# Designing a minibinder against a hydrogenase maturation protease

A greasy patch with charges around its rim poses a chemical problem: a binder must cover the nonpolar surface without stranding charged groups away from water. This site on a bacterial hydrogenase maturation protease is such a patch. Structures and binding changes here all come from computation, not the lab.

Target sequence: MDVKVIAVGNSFYGDDGVGAAVLDAIRESDSLPGIELIDIHTDALALLDHLEPGRAHIIVDAAQMGLEPGDVVAFRPDEVKLRIRQDNLSVHGFGLPEAFAMARQIGRMPEKVLIVGVEPARIVIDTGLSDVVAAAVPRVVSIIQAEVDPDGG

Starting binder, 91 residues: SKYLQERFEYFKGIIRFLIENYLQKKTAKRLVRKLKKIKSLDELEVLLEELQKAGKEAIKKEKDPLIISKTKTFVKVILRVHGKVRELANN

Predicted structure:
Amino acid sequence: MDVKVIAVGNSFYGDDGVGAAVLDAIRESDSLPGIELIDIHTDALALLDHLEPGRAHIIVDAAQMGLEPGDVVAFRPDEVKLRIRQDNLSVHGFGLPEAFAMARQIGRMPEKVLIVGVEPARIVIDTGLSDVVAAAVPRVVSIIQAEVDPDGG
Amino acid sequence: SKYLQERFEYFKGIIRFLIENYLQKKTAKRLVRKLKKIKSLDELEVLLEELQKAGKEAIKKEKDPLIISKTKTFVKVILRVHGKVRELANN
């Protein structure tokens, strides 16, 4: 499967760096050879440059879903309002919901987009990942591998 | 070229979205009509400069903090789009 894995989040803010940590884990273990890995940090406009209709996309982000810290959920873009607490959507401007809305409006929204959300324990400047979210990183890699690896299936 | 035309339309689409979702309805309708008439990267850069200047001036006059925040986001994202358009024009 021709898949892009895209990390979103600010690694200076604790568990908001989980996407970047997942990309690092994939690179270090070479567990998904040939998979395109992209870190857009907090630049949701850059997401539009990386969305390619006709390819599958997996987006990794910290998501406050009302679950236990370190919990991992895979969901589709149209499930964002169901999964993510409303007070954490689009705060102060231009995030994933706005990027997806724009992508749909301009005809760049891919058919296969999966969001892998990790429930954060803390989003605090200069703290690195919490232990519980760091422990979730291998689980996120396994979920991504299961989605793209036909041998796993 | 076909690549340049595709990227030009891509940026026009982004700018249209920002105008429609971040600016007041009457202003948005006027600016979308202006955007539809733009046919070159040079014209698009002129519009982007006008949007930045108008947005910054609107922030100075506005009293509603929600509108100020929304307009600041508009200006910030338009600045980033302008940078990307300049990169396209230089290649």
């Amino acid at each position: 499967m021709d898949v892009k894995v895209i990390a979103v989040g600010n690694s200076f803010y604790g568990d908001d760096g989980v996407g970047a940590a997942v990309l690092d884990a994939i690179r270090e273990s070479d567990s998904l050879p040939g998979i395109e890995l992209i870190d857009i940090h907090t630049d949701a406009l850059a997401l539009l440059d990386h969305l390619e209709p006709g390819r599958a996309h997996i987006i990794v982000d910290a998501a406050q879903m009302g679950l236990e810290p370190g919990d991992v959920v895979a969901f589709r873009p149209d499930e964002v309002k169901l999964r993510i607490r409303q007070d954490n959507l689009s705060v102060h401007g231009f995030g994933l919901p706005e990027a997806f809305a724009m992508a749909r409006q301009i005809g760049r929204m891919p058919e296969k987009v999966l969001i892998v959300g990790v429930e954060p324990a803390r989003i605090v400047i200069d703290t690195g990942l919490s232990d519980v979210v760091a422990a979730a990183v291998p689980r996120v890699v396994s979920i991504i591998q299961a989605e793209v690896d036909p041998d796993g299936g | 070229s076909k690549y340049l035309q595709e990227r030009f339309e891509y940026f026009k689409g982004i700018i249209r979205f920002l105008i429609e979702n971040y600016l007041q309805k009457k202003t948005a309708k006027r600016l979308v009509r202006k955007l539809k008439k733009i046919k070159s990267l040079d014209e698009l850069e002129v519009l982007l400069e006008e949007l930045q200047k108008a947005g910054k001036e609107a922030i100075k006059k506005e009293k509603d903090p929600l509108i100020i925040s929304k307009t600041k986001t508009f200006v910030k994202v338009i600045l980033r789009v302008h940078g990307k358009v300049r990169e396209l024009a230089n290649n």

The binder presents helices 1 and 4 to the target's nonpolar Leu45, Leu48, Phe94, Met102 and Ile106, bordered by Asp43, Asp49 and Arg108. Each candidate is made from, and compared with, the best design so far, called the parent sequence.

## L18W/E20T/V77F

What follows from two new aromatics and a shorter polar residue?

Prediction: This candidate is expected to be a much weaker binder. In the parent sequence, Leu18 and Val77 both touch the target's Phe94, while Glu20 hydrogen-bonds to its Gln105. Larger rings may crowd Phe94, but no reliable binding arrangement emerges to check this.

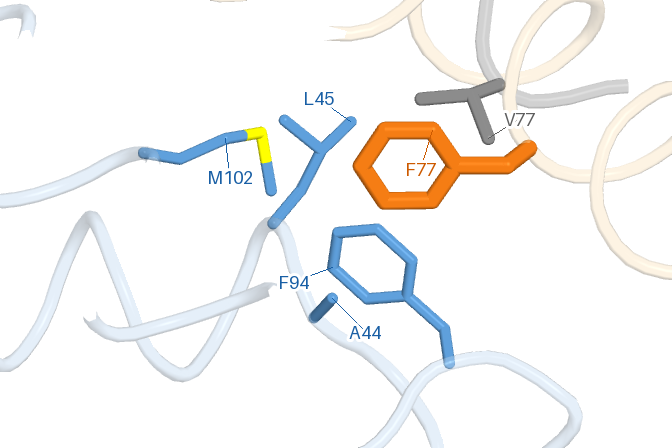
V77F near the target's Leu45, Phe94 and Met102, with the old side chain gray, the new one orange and target residues blue. Throughout, dashed lines are the polar contacts of just the one model drawn; the description keeps to bonds found in a majority of the models.

## E20D/R80A/K84F

How does the binder fare with a shorter acid and two fewer positive charges?

Prediction: A much weaker binder is expected. Arg80 and Lys84 on helix 4 form salt bridges with the target's Asp43 and Asp49, which alanine and phenylalanine cannot do. The complex is too uncertain to separate those losses from shortening Glu20.

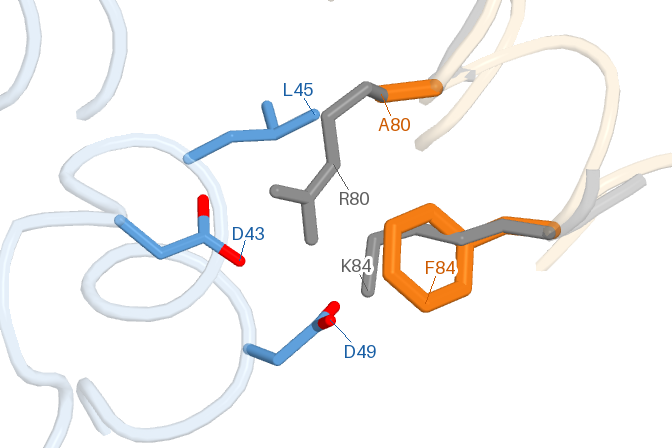
K84F and R80A, laid onto the parent sequence's pose, near the target's Asp43, Leu45 and Asp49.

## Y10N

Can a small amide replace a tyrosine on helix 1?

Prediction: The candidate is expected to bind more weakly. Tyr10 rests against the target's Leu48, Ile106 and Arg108 and hydrogen-bonds to Asp49. Asparagine, probably too short for this span, keeps only Ile106. The binder's Arg7 and Glu20 also lose their polar links.

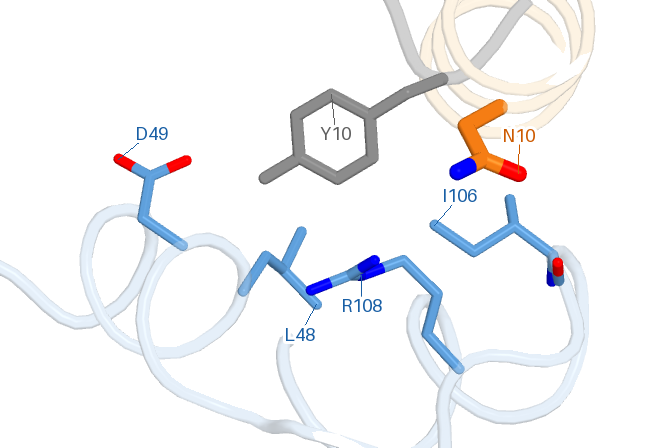
Y10N beside the target's Leu48, Asp49, Ile106 and Arg108.

## L66D

What does an acid do in place of a leucine on helix 4?

Prediction: It is expected to make a stronger binder. Leu66 has no consistent target contact, whereas Asp66 meets the target's His92, a plausible polar partner for a carboxylate. L66D joins the parent sequence.

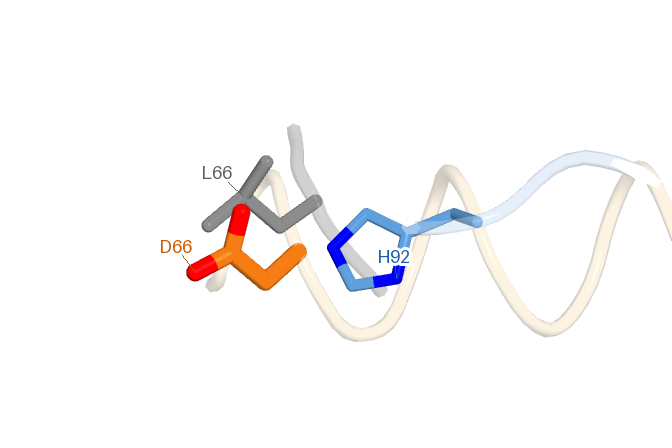
L66D beside the target's His92.

## Y10L

Is leucine a workable substitute for tyrosine?

Prediction: Here it is expected to give a weaker binder. Leu10 cannot make tyrosine's hydrogen bond to the target's Asp49 and only grazes Ile106 and Arg108. Across the interface, the binder's Lys84 switches from Asp49 to Asp43.

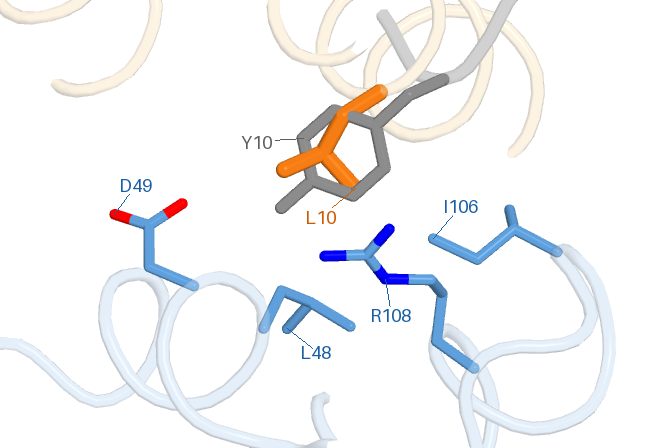
Y10L near the target's Leu48, Asp49, Ile106 and Arg108.

## Y10L/V77N

What if that leucine comes with an amide on helix 4?

Prediction: Expect a much weaker binder. No dependable complex is modelled. The drop exceeds that of Y10L alone, suggesting that polar asparagine is a poor replacement for Val77 against the target's Phe94 ring.

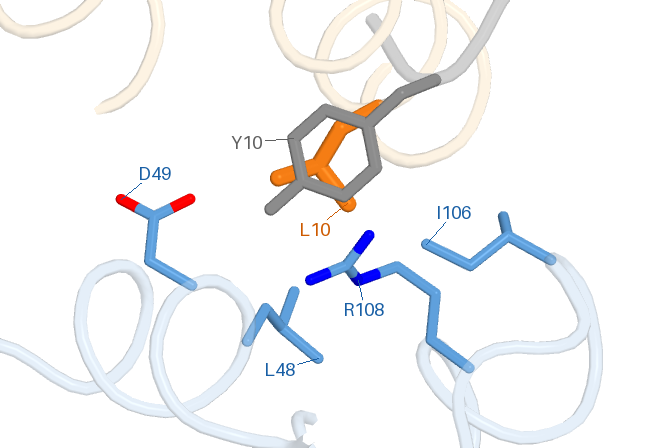
Y10L, from the double change, with the target's Leu48, Asp49, Ile106 and Arg108.

## F17W/V77N/K84F

How does the same amide fare alongside two aromatic substitutions?

Prediction: This combination is expected to be a far weaker binder. In the parent sequence, Phe17 covers the target's Ala101, Met102 and Gln105, and Lys84 pairs with Asp49. The candidate's placement is unresolved, though V77N is again a suspect.

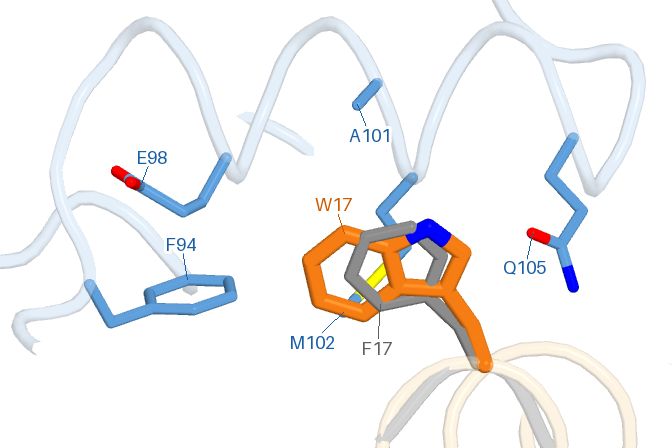
F17W, laid onto the parent sequence's pose, near the target's Phe94, Glu98, Ala101, Met102 and Gln105.

## Y10N/I14F/L18F

What happens when helix 1 gives up one ring and gains two?

Prediction: The result is expected to be a much weaker binder. Ile14 and Leu18 both lie against the target's Met102, where two rigid rings may not fit. With no trustworthy complex, and Y10N already unfavorable, the cause stays uncertain.

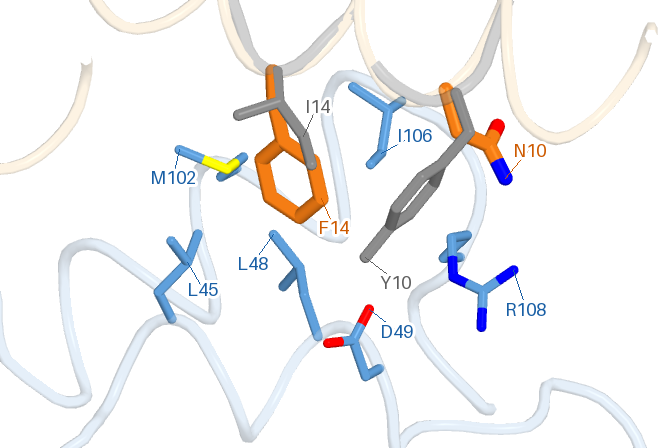
I14F and Y10N, laid onto the parent sequence's pose, near the target's Leu48, Asp49, Met102 and Ile106.

## I14M/F17W/K84F

What about a methionine with the two aromatics tried earlier?

Prediction: This candidate is expected to be a stronger binder. Flexible Met14 keeps the target's Leu48 and Met102 and adds Leu45. The broader ring of Trp17 extends to Phe94 and Glu98. Phe84 stays on Leu45 but gives up lysine's salt bridge. Wider nonpolar coverage probably helps, though no single change can take the credit. All three are carried forward.

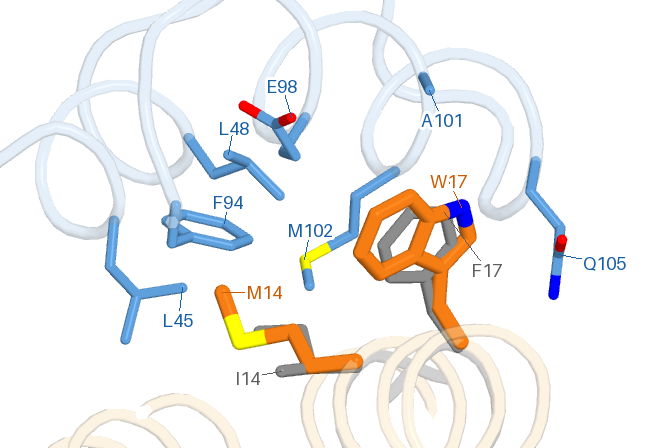
F17W and I14M against the target's Leu45, Leu48, Phe94, Glu98 and Met102.

## Y10L/F11Y

What happens when Y10L comes with a tyrosine next door?

Prediction: The pair is expected to make a stronger binder. Leu10 retains only the target's Arg108, losing tyrosine's hydrogen bonds, while Tyr11 brushes Asp49, which Phe11 does not consistently reach. Elsewhere, the binder's Glu6 gains a salt bridge to Arg108, Arg80 settles against Asp43, and Phe84 reaches Ala46.

Since Y10L alone is unfavorable in an earlier parent sequence, its effect appears to depend on its surroundings, whether Tyr11 or the intervening changes. Both changes are kept.

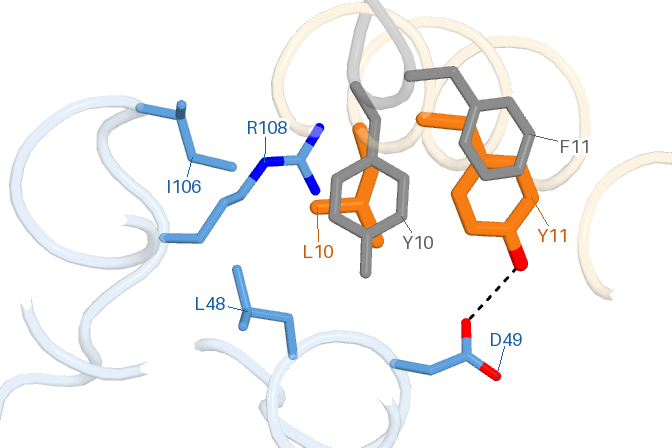
Y10L and F11Y near the target's Leu48, Asp49, Ile106 and Arg108.

## R7Q/E9D/L10K

Can the charges near the start of helix 1 be rearranged?

Prediction: This arrangement is expected to be a weaker binder. Lys10 takes over Arg7's salt bridge to the target's Asp49, while Gln7 and Asp9 make no lasting contact. Glu6 loses the target's Arg108, perhaps because lysine brings a competing positive charge alongside.

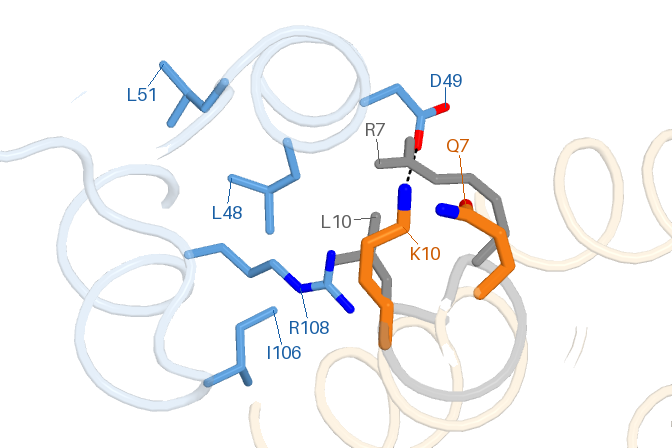
L10K and R7Q near the target's Asp49, Ile106 and Arg108.

## V46I

Does an extra carbon on helix 3 matter?

Prediction: Binding is expected to stay about the same. Neither valine nor isoleucine engages the target from here, and the parent sequence stands.

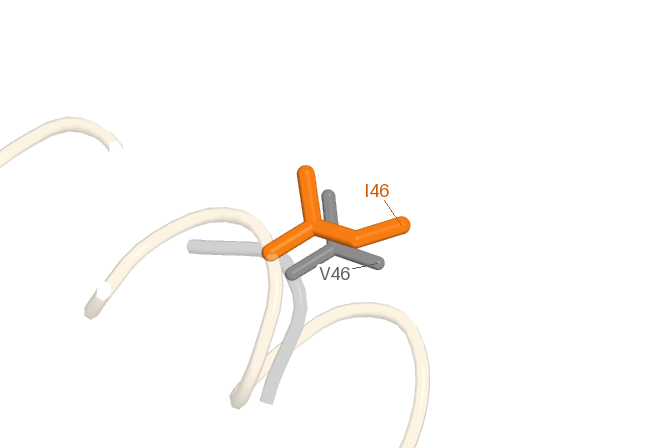
V46I, with no target residue close enough to draw.

## R7N/T73Q

What do amides do on the two interface helices?

Prediction: A far weaker binder is expected. Asn7 loses arginine's salt bridge to the target's Asp49. Gln73 still touches Gly93 but lacks threonine's hydrogen bond to the His92 backbone. The binder's Glu6, Leu18 and Tyr22 also lose contacts, suggesting a wider loosening.

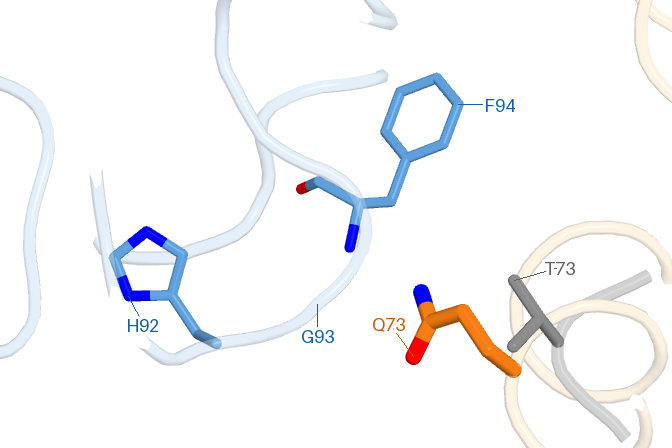
T73Q beside the target's His92, Gly93 and Phe94.

## S40T

Does a methyl group in a binder loop make a difference?

Prediction: The candidate is expected to be a comparable binder. Serine and threonine both sit off the interface, and the change is not kept.

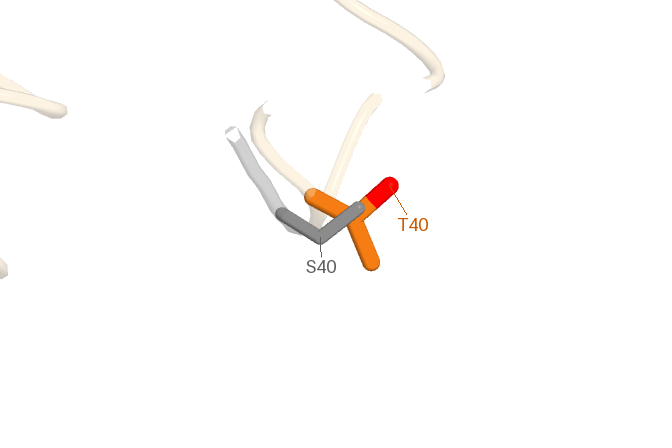
S40T, with no target residue near enough to show.

## F84M

Can a flexible chain stand in for the ring on helix 4?

Prediction: Little difference in binding is expected. Met84 loses the target's Ala46 but still covers Leu45, so aromaticity seems optional here. The parent sequence retains Phe84.

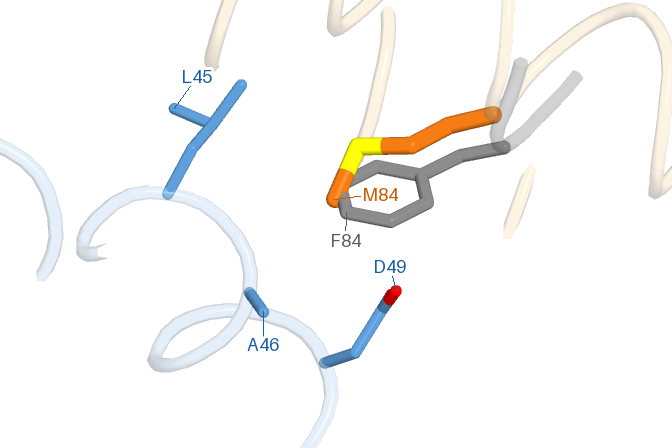
F84M beside the target's Leu45, Ala46 and Asp49.

## G13F/W17M

What if the ring at position 17 gives way to one a turn earlier?

Prediction: This is expected to be a much weaker binder. Gly13 sits just within reach of the target's Ile106, so phenylalanine may clash. Methionine lacks Trp17's broad face and its hydrogen bond to the target's Gln105. No credible complex emerges to distinguish these explanations.

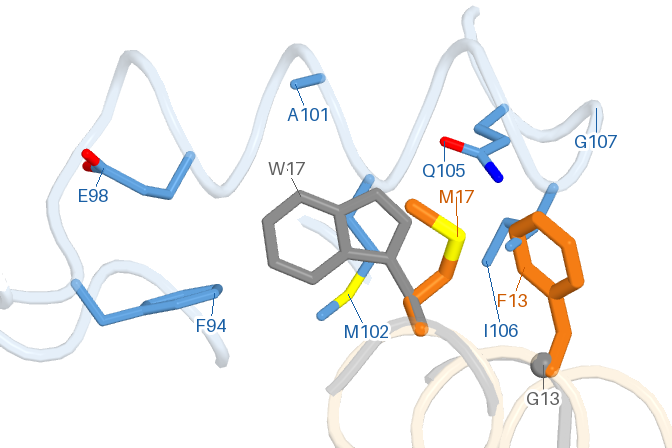
W17M and G13F, laid onto the parent sequence's pose, near the target's Phe94, Met102, Gln105 and Ile106.

## The final design

The best design carries Y10L/F11Y/I14M/F17W/L66D/K84F. It is expected to be a much stronger binder than the start, with a confidently modelled interface.

Final sequence: SKYLQERFELYKGMIRWLIENYLQKKTAKRLVRKLKKIKSLDELEVLLEELQKAGKEAIKKEKDPDIISKTKTFVKVILRVHGFVRELANN

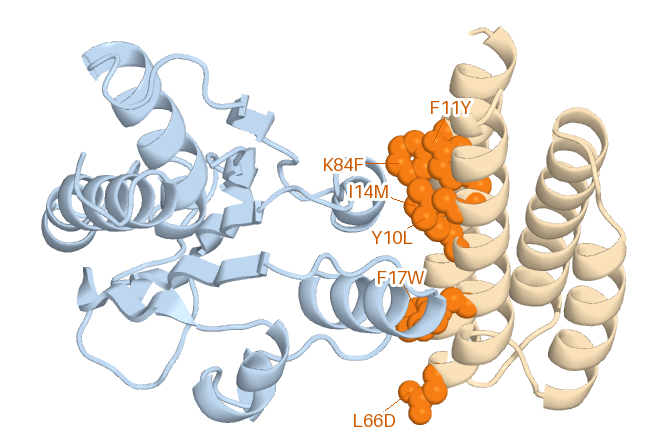
The final complex, with the target pale blue, the binder pale orange and side chains that differ from the start as orange spheres.

## What this target wants

The predictions favor broad nonpolar coverage of the target's Leu45, Leu48, Phe94 and Met102. On the binder, that means flexible Met14, wide Trp17, aliphatic Leu18 and Val77, and phenylalanine or methionine at 84. Position 10 depends on context, with leucine favored in the design carrying Tyr11.

At the rim, they favor complementary polar groups: the binder's Glu6, Arg7 and Arg80 facing the target's Arg108, Asp49 and Asp43. Binder residues Tyr22, Asp66 and Thr73 hydrogen-bond to the target's His92–Gly93 loop segment.

They argue against asparagine at binder positions 10 or 77. On the less certain evidence of combined changes, they also discourage new rings at 13, 14, 18 or 77 and replacing Arg7, Thr73 or Arg80.